Scientist: The target is a peptidase C39-like domain-containing protein: MKIDPRAFSKDGFLKDQDYLSNFPYGRYPTSFNGCGWVAIYNAEYAAGRGIAVEAVYEAMRRILPYEGTHGTPFPTMVRYFKEKHIPIARIYGSGEELVRIVRESAAPRGILRYIEGREPHYIAFVRVSDETPARYRFFNAADGKEDFVETMEYFRREHLGGRRVVRLLLPGEEREDARARCKNHIVDAKWSEHLPRRCVQYPVLRRKNSFEPLSGIGRGA

The starting nanobody, numbered sequentially along its chain, is: QVQLVESGGGLVQTGDSLRLSCAASGRTFGIDTMGWFRQAPGKERELVAAIGASGRRTYYADFAKGRFTISRDNAKNMLYLRMSSLKPEDTAVYYCAANELDEDEDSVSVYEYWGQGTQVTVSS

Folding the sequences together gives this model.
């Protein structure tokens, strides 16, 4: 299958699922229901794993339940990382807690499941600054924005609207193998302070140590 | 529970237009995707059109493109299908469907609700 070049950012992220209508995802085209696998691709690309778009698409298409009538369920997102032996932290909380959780984790990248208005959506984000507060690049937003750079607080305020439930995936970085720095456990946390501090290793943003590996997330990692 | 009730079907002539309505009632706050399906005698049920929770994203089967328009009014909990340029092959029972997601830490349960259907008959 050929990917419309307009789906890509200049640097190779998928910025707009509307250009992926030729990628069936269950009974619907990816443009309708495919934000989950698009977010996984962007997170994998940011991690430098060299995974082709088509490889992520086929892996997710293969495990998609219910013919994609309900988009990508959150357990299906998790299953992708489990099958690849990539350690992840799963965090369940509110939009108000999102800023704290991301700050305390020092996560260089992640995937957020959220509701904007009435629209459930998955969005990948990548830390792009070492400022305080840090800035993140977001891809393929629910409101049709392609990619943009904002603080997590700005994103929360403009897109989450208060105390909505969110789900967060913080995948680890692999040097040679998904198991390199982590025991390949999924961390379940509802406002948890006990994120694994050594389970993930994040891409360097000019000052690697300012992002403290996500293995010990929470209280100042 | 969610209840779905279709209306607006009937007998029409080739080339006519018709608007189907679907009223949702009950615990509707968790409803995500809604859609119209149809089933002609002796055929499998097929998707006609679907619309996302906000109304922003729509999908149409090839036979519906350019002739049918799906819309929803979330304030009234209504789903609509405007059908134009009707053909005898559009003769079917039309069903409203709605999906609800129920999430927990380890799973997503999906609930699918269906209306009773409304007959559309297009005579030649």
């Amino acid at each position: 299958m050929k990917i419309d070049p307009r789906a890509f950012s200049k640097d190779g992220f998928l910025k707009d699922q509307d250009y992926l209508s030729n990628f069936p995802y269950g009974r619907y085209p990816t443009s309708f229901n495919g934000c989950g696998w698009v977010a996984i691709y962007n997170a994998e690309y940011a991690a430098g794993r060299g995974i082709a778009v088509e490889a992520v698409y086929e892996a997710m298409r293969r495990i998609l339940p219910y013919e994609g009538t309900h988009g990508t369920p959150f357990p299906t997102m998790v299953r992708y990382f489990k099958e690849k032996h990539i350690p992840i932290a799963r965090i369940y909380g509110s939009g108000e807690e999102l800023v704290r959780i991301v700050r305390e984790s020092a996560a260089p990248r992640g995937i957020l499941r959220y509701i904007e208005g009435r629209e459930p959506h998955y969005i990948a984000f990548v830390r792009v600054s070492d400022e305080t507060p840090a800035r993140y690049r977001f891809f393929n937003a629910a409101d049709g924005k392609e990619d943009f750079v904002e603080t997590m607080e700005y994103f929360r305020r403009e897109h989450l609207g208060g105390r909505r439930v969110v789900r967060l995936l913080l995948p680890g970085e692999e040097r040679e193998d998904a198991r390199a720095r982590c025991k390949n456990h999924i961390v379940d946390a509802k406002w948890s302070e006990h994120l694994p501090r050594r389970c993930v290793q994040y891409p360097v943003l000019r000052r690697k140590n300012s992002f403290e590996p996500l293995s010990g997330i929470g209280r100042g990692a | 529970q969610v209840q779905l009730v279709e209306s607006g079907g009937g007998l029409v002539q080739t080339g006519d237009s018709l608007r189907l309505s679907c009223a949702a009632s009950g615990r509707t706050f968790g409803i995500d995707t809604m859609g119209w399906f149809r089933q002609a005698p002796g055929k499998e049920r097929e998707l006609v059109a679907a619309i996302g929770a906000s109304g922003r994203r729509t999908y149409y089967a090839d036979f519906a493109k350019g002739r049918f328009t799906i819309s929803r009014d979330n304030a009234k909990n209504m789903l609509y299908l405007r059908m134009s340029s009707l053909k005898p092959e559009d003769t079917a029972v039309y069903y409203c469907a709605a999906n609800e997601l129920d999430e927990d830490e380890d799973s997503v349960s999906v609930y699918e609700y269906w209306g009773q259907g409304t007959q559309v008959t297009v005579s030649s």

Colleague: The structures are all modelled, so read every effect on binding as a prediction.

Scientist: The first mutant is R57K with L101M. Binder Arg57 contacts target Gln17 and Phe32, salt-bridges Asp18 and hydrogen-bonds to the Ser31 backbone, while binder Leu101 rests on target His70. What happens?

Colleague: Predicted binding is much weaker, with no reliable placement on the target. Lysine keeps the charge but may not reproduce arginine's hydrogen bonds, though either substitution could be responsible.

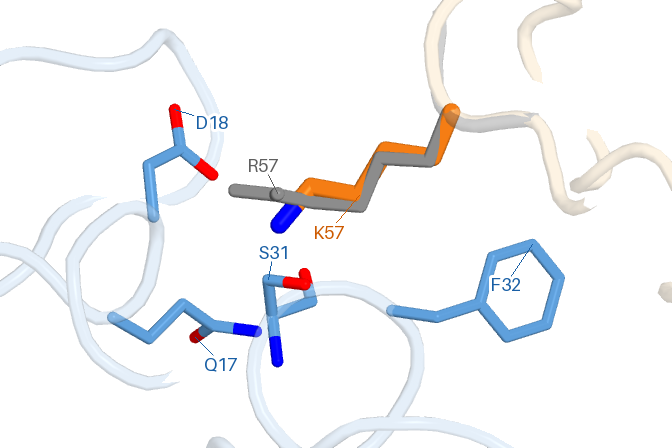
R57K, old side chain gray and new orange, with target Gln17, Asp18, Ser31 and Phe32 in blue. Each close-up shows one of several predicted models, with close polar atoms joined by dashes; some don't hold up in repeat predictions, and the text doesn't count them.

Scientist: What about T58V with Y59W? In CDR2, Thr58 grazes target Phe32, and Tyr59 lies against target Tyr28, Pro29 and Phe32.

Colleague: The modelled interface deteriorates sharply and the pose becomes uncertain. Tryptophan may be too bulky for that aromatic patch.

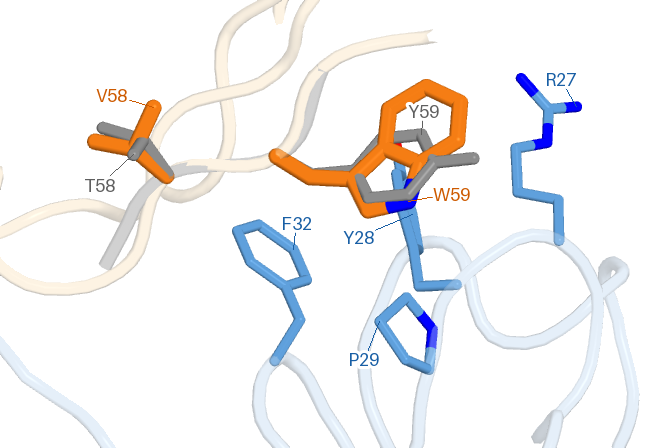
Y59W and T58V with target Tyr28, Pro29 and Phe32.

Scientist: And F29Y with A50M? Binder Phe29 brushes target Arg118, and binder Ala50 sits against target Tyr28 and Phe32.

Colleague: The predicted effect is strongly negative, leaving no convincing pose. Methionine may crowd the rings that alanine fits against.

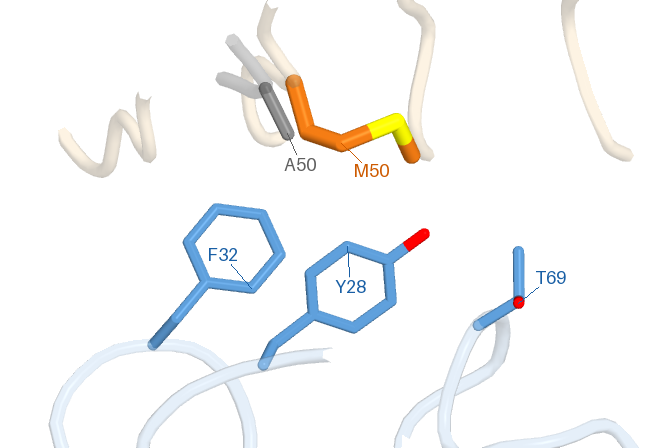
A50M with target Tyr28, Phe32 and Thr69.

Scientist: Take G52S with R56N. In CDR2, Gly52 scarcely reaches target Phe32 and Glu119, while Arg56 contacts target Asp143.

Colleague: Predicted binding is greatly reduced, and the placement is unclear. Losing a positive charge beside that aspartate could contribute.

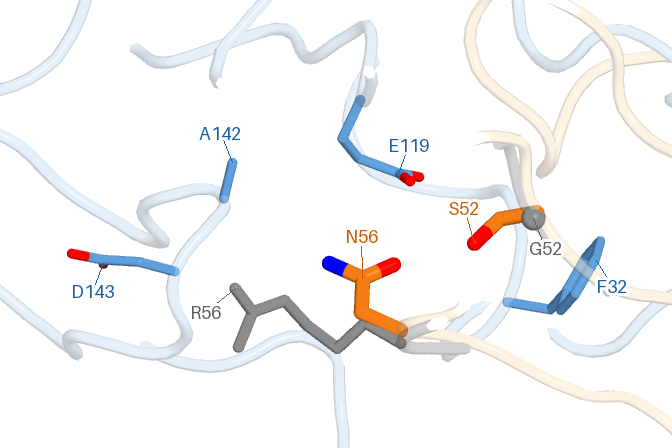
R56N and G52S with target Phe32, Glu119 and Asp143.

Scientist: In CDR3, Ser107 skims target Pro75, and Val110 meets target Tyr66 and His70. How do S107L and V110Y fare?

Colleague: The modelled interaction gets much weaker. With no dependable pose, the contacts cannot explain why.

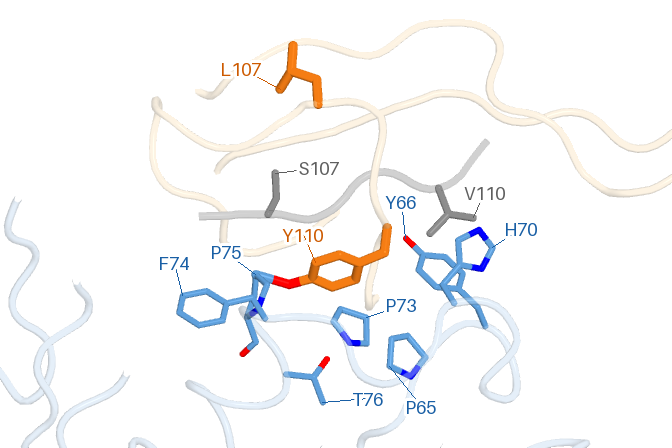
V110Y and S107L with target Tyr66, His70 and Pro75.

Scientist: What of R57I with N99Q? Binder Arg57 has its salt bridge to target Asp18, and binder Asn99 touches target His70.

Colleague: Predicted binding is far weaker, without a clear pose. Isoleucine cannot form that salt bridge, a plausible cause, though the glutamine may also matter.

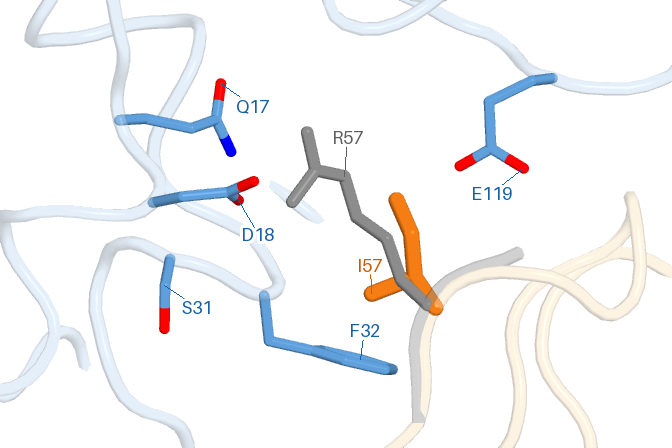
R57I with target Gln17, Asp18, Ser31 and Phe32.

Scientist: And S54R with D104W? Binder Ser54 hydrogen-bonds to target Glu119 through both backbone and side chain, while binder Asp104 grazes target Arg167.

Colleague: The predicted effect is heavily negative, and no trustworthy pose emerges. Arginine complements glutamate in charge, but may not fit where the small hydroxyl does.

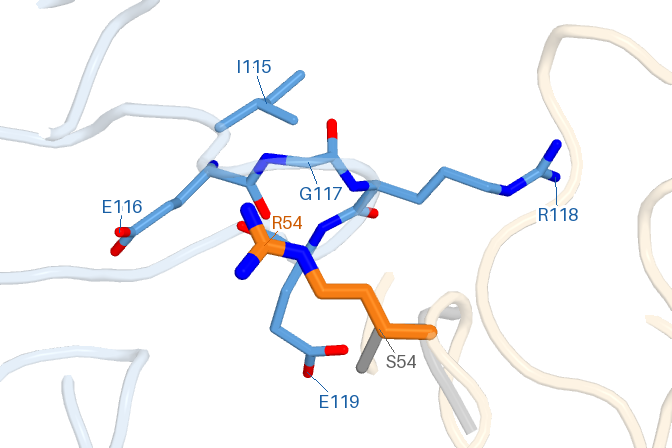
S54R with target Arg118 and Glu119.

Scientist: How about R56Q with E105M? Binder Arg56 touches target Asp143. Binder Glu105 rests on target Tyr92, its backbone hydrogen-bonding to that residue and target Arg90.

Colleague: The modelled interface deteriorates badly, with the placement in doubt. Both substitutions remove a charge, which may weaken electrostatic pairing. The starting nanobody remains the best design so far.

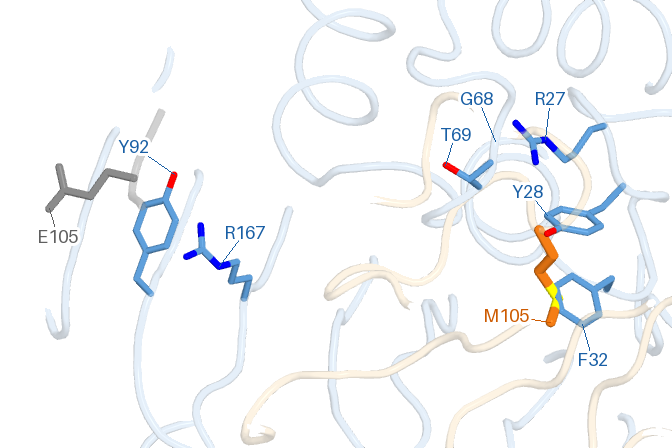
E105M with target Tyr92 and Arg167.

Scientist: Take G52K with V110F. Binder Gly52 only brushes target Phe32 and Glu119, and binder Val110 contacts target Tyr66 and His70.

Colleague: Predicted binding is much stronger, making this the best design so far. Lys52 lies against target Phe32 and Glu119, and Phe110 against target Tyr66 and Thr69. Binder Leu101 gains target Tyr66, while binder Val108 loses target Pro73. Lysine plausibly fills a gap beside an acidic residue, and phenylalanine suits an aromatic neighbour, but their contributions cannot be separated. Bulk alone at position 110 now seems an unlikely explanation for the earlier tyrosine result.

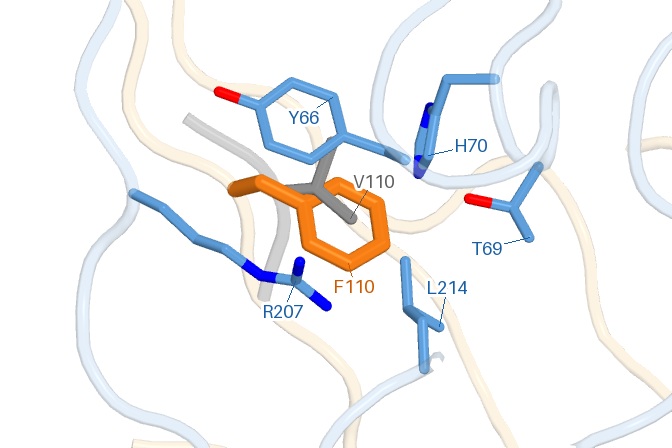
V110F with target Tyr66, Thr69 and His70.

Scientist: Keeping both, what do F29L and Y111F do? Binder Phe29 skims target Arg118, and binder Tyr111 has no consistent partner.

Colleague: The modelled interaction gets far weaker and the pose is unresolved. Such sparse contacts do not account for it.

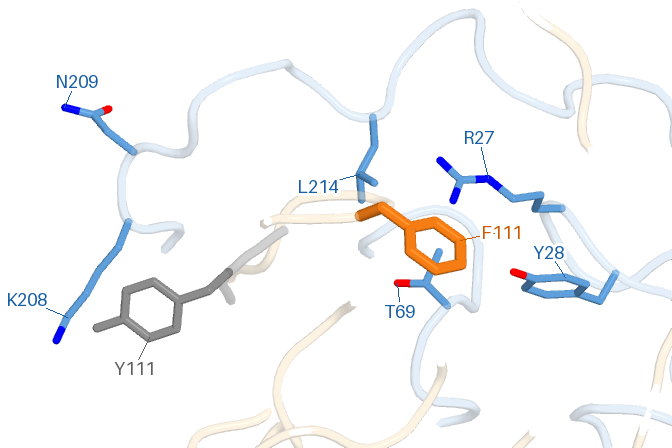
Y111F with target Arg27, Thr69 and Lys208.

Scientist: And E105D with E112D? Binder Glu105 contacts target Tyr92, including a backbone hydrogen bond, and binder Glu112 now salt-bridges target Arg27.

Colleague: Predicted binding is sharply reduced. In a shifted pose, Asp105 contacts target Pro73 and Phe74, bonds to the latter's backbone and salt-bridges target Arg113. Asp112 loses its bridge and merely grazes target His70. Binder Thr33 and Phe37 also lose their hold on target Phe32, Thr69 and Arg27, so the shorter acids seem to cost more than they gain.

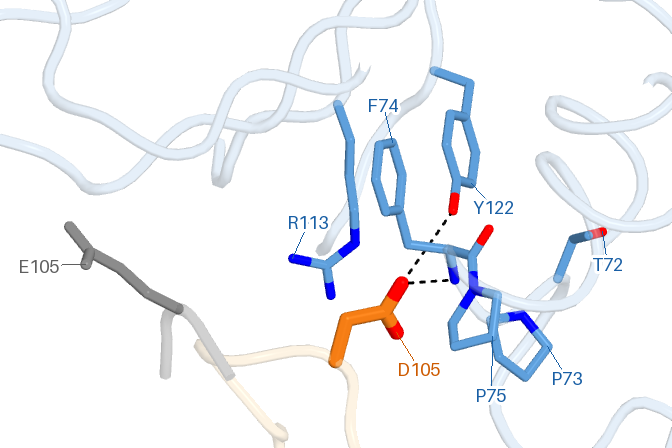
E105D with target Pro73, Phe74 and Arg113.

Scientist: What about T28Q with D106E? Binder Thr28 hydrogen-bonds through its backbone to target Arg118, and binder Asp106 now lacks a lasting contact.

Colleague: There is a large negative predicted effect, and the binder moves. Glu106 reaches target Pro73 and the Phe74 backbone, and binder Lys52 and Leu101 gain target Asn33 and Pro120, respectively. But Gln28 only brushes target Arg118, and hydrogen bonds from binder Thr33 to target Thr69 and from the binder's Ser54 backbone to target Glu119 disappear. Those losses may outweigh the gains.

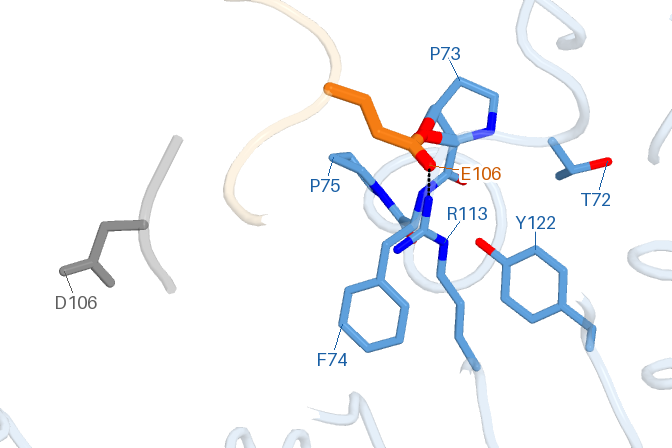
D106E with target Pro73 and Phe74.

Scientist: How does A50M fare with N99T? Binder Ala50 meets target Tyr28 and Phe32, and the backbone of binder Asn99 bonds to target His70.

Colleague: Predicted binding is much weaker, with no credible pose. Both mutants carrying Met50 fare poorly, which fits crowding without proving it.

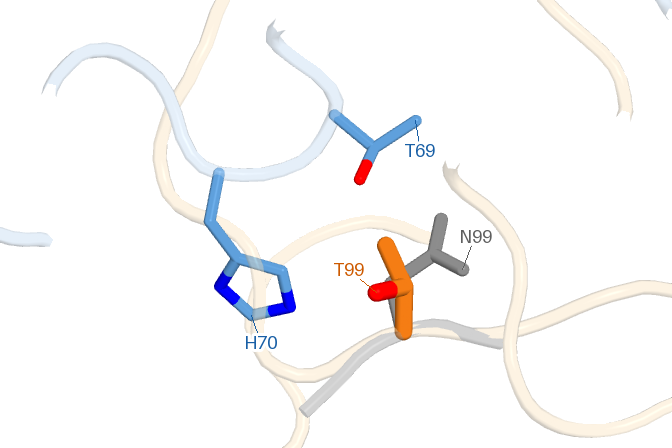
N99T with target Thr69 and His70.

Scientist: And T33N with E105M? Binder Thr33 touches target Phe32 and bonds to the target's Thr69 backbone. Binder Glu105 still engages target Tyr92.

Colleague: The modelled interface deteriorates greatly, leaving the placement uncertain. Asparagine may be too polar for that phenylalanine, although E105M also appears in an earlier poor mutant.

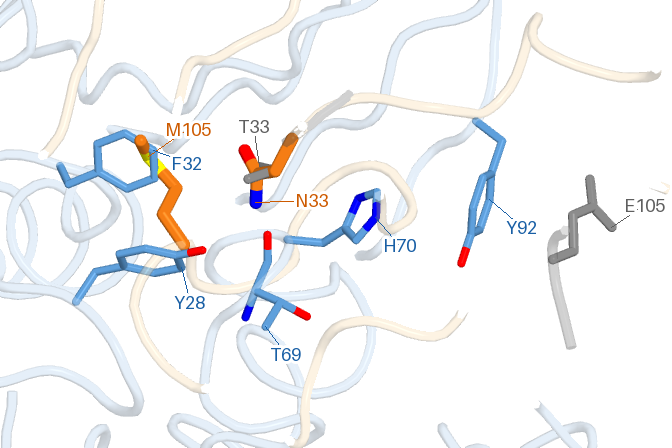
T33N and E105M with target Phe32, Thr69 and Tyr92.

Scientist: Take D32G with S107M. Binder Asp32 touches target His70 and sits near the similarly charged target Glu119. Binder Ser107 has no regular partner.

Colleague: The predicted effect is strongly negative, with no settled pose. Glycine removes a possible repulsion but might loosen CDR1, and the methionine's part is unknown.

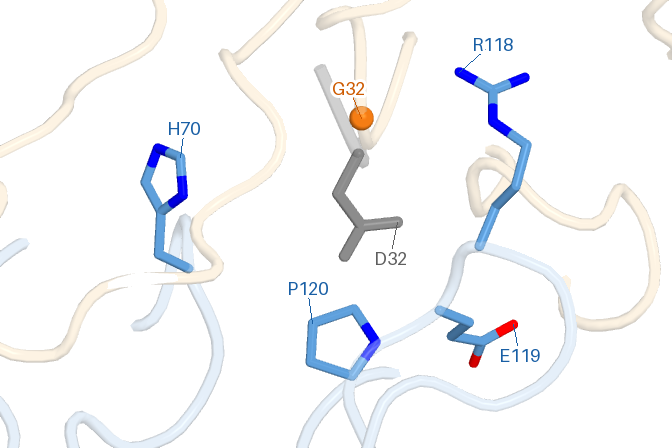
D32G with target His70, Glu119 and Pro120.

Scientist: What of F29D with N99Y? Binder Phe29 grazes target Arg118, and binder Asn99 has its backbone bond to target His70.

Colleague: Predicted binding is improved, so both substitutions carry forward. Asp29 still hardly reaches target Arg118, while Tyr99 rests on target Thr69. Binder Thr33 also packs against that threonine, and binder Arg56 gains a salt bridge to target Asp143. These gains may offset binder Phe37 and Glu112 losing target Arg27, and binder Leu101 losing a backbone bond to target His70.

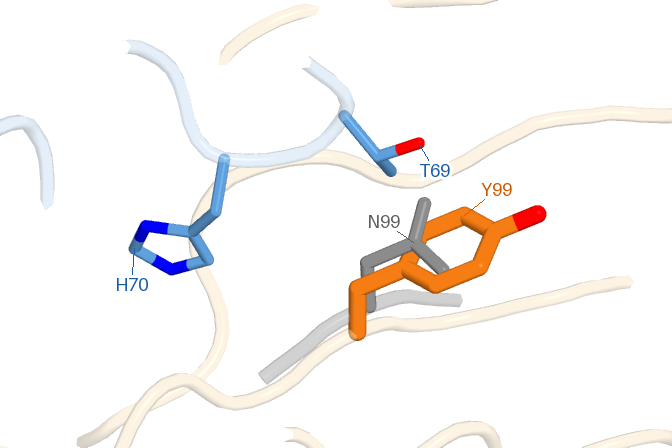
N99Y with target Thr69 and His70.

Scientist: And T33I with S107T? Binder Thr33 contacts target Phe32 and Thr69, bonding to the latter's backbone, while binder Ser107 makes no stable contact.

Colleague: The modelled interaction gets stronger, and both are kept. The pose shifts, with Ile33 retaining only target Phe32 and Thr107 skimming target Val204. Binder Phe37, Arg57 and Tyr99 gain target Arg27, Gln17 and His70, respectively. Binder Asp32 loses target His70, binder Leu101 loses target Tyr66, and binder Arg56 loses its salt bridge. A hydrophobic partner for target Phe32 may be worth more than the hydrogen bond, though neither substitution is isolated.

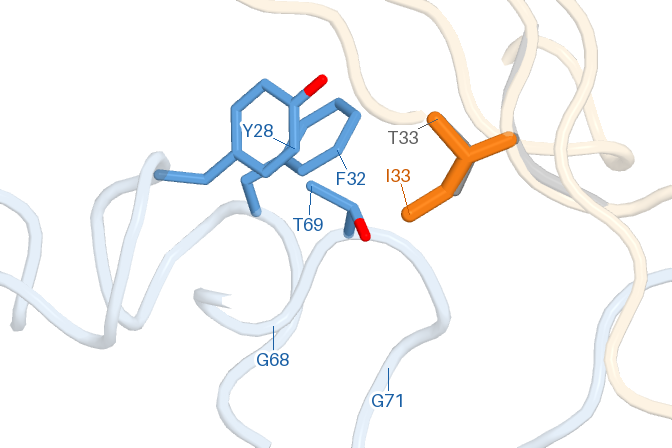
T33I with target Tyr28, Phe32 and Thr69.

Scientist: Which design is best overall?

Colleague: The one carrying F29D, T33I, G52K, N99Y, S107T and V110F, with predicted binding far stronger than at the start: QVQLVESGGGLVQTGDSLRLSCAASGRTDGIDIMGWFRQAPGKERELVAAIKASGRRTYYADFAKGRFTISRDNAKNMLYLRMSSLKPEDTAVYYCAAYELDEDEDTVSFYEYWGQGTQVTVSS

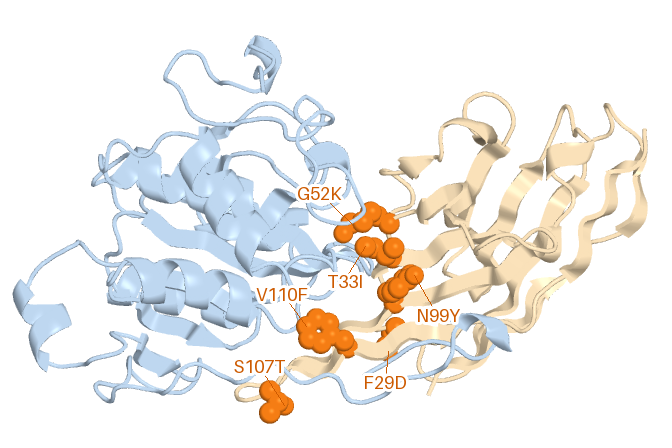
The final complex, target pale blue and binder pale orange, with side chains that differ from the start as orange spheres.

Scientist: So what does this target want from a binder?

Colleague: The predictions favor covering target Tyr28 and Phe32 with hydrophobic side chains of matched size: binder Ile33, Leu47, small Ala50 and aromatic Tyr59. The target's acidic Asp18, Glu119 and Asp143 suit a basic CDR2, with Lys52, Arg56 and Arg57 around the small hydrogen-bonding Ser54. In CDR3, they favor aromatic Tyr99 and Phe110, with Leu101, against the target stretch from Pro65 to Pro73, and acidic Glu103 paired with target Arg113 and Arg167.

They disfavor mutants that enlarge binder position 50, 54 or 59, replace Arg57 or Glu105, or neutralize Arg56. Because every substitution comes paired with another, each single-position preference remains an inference.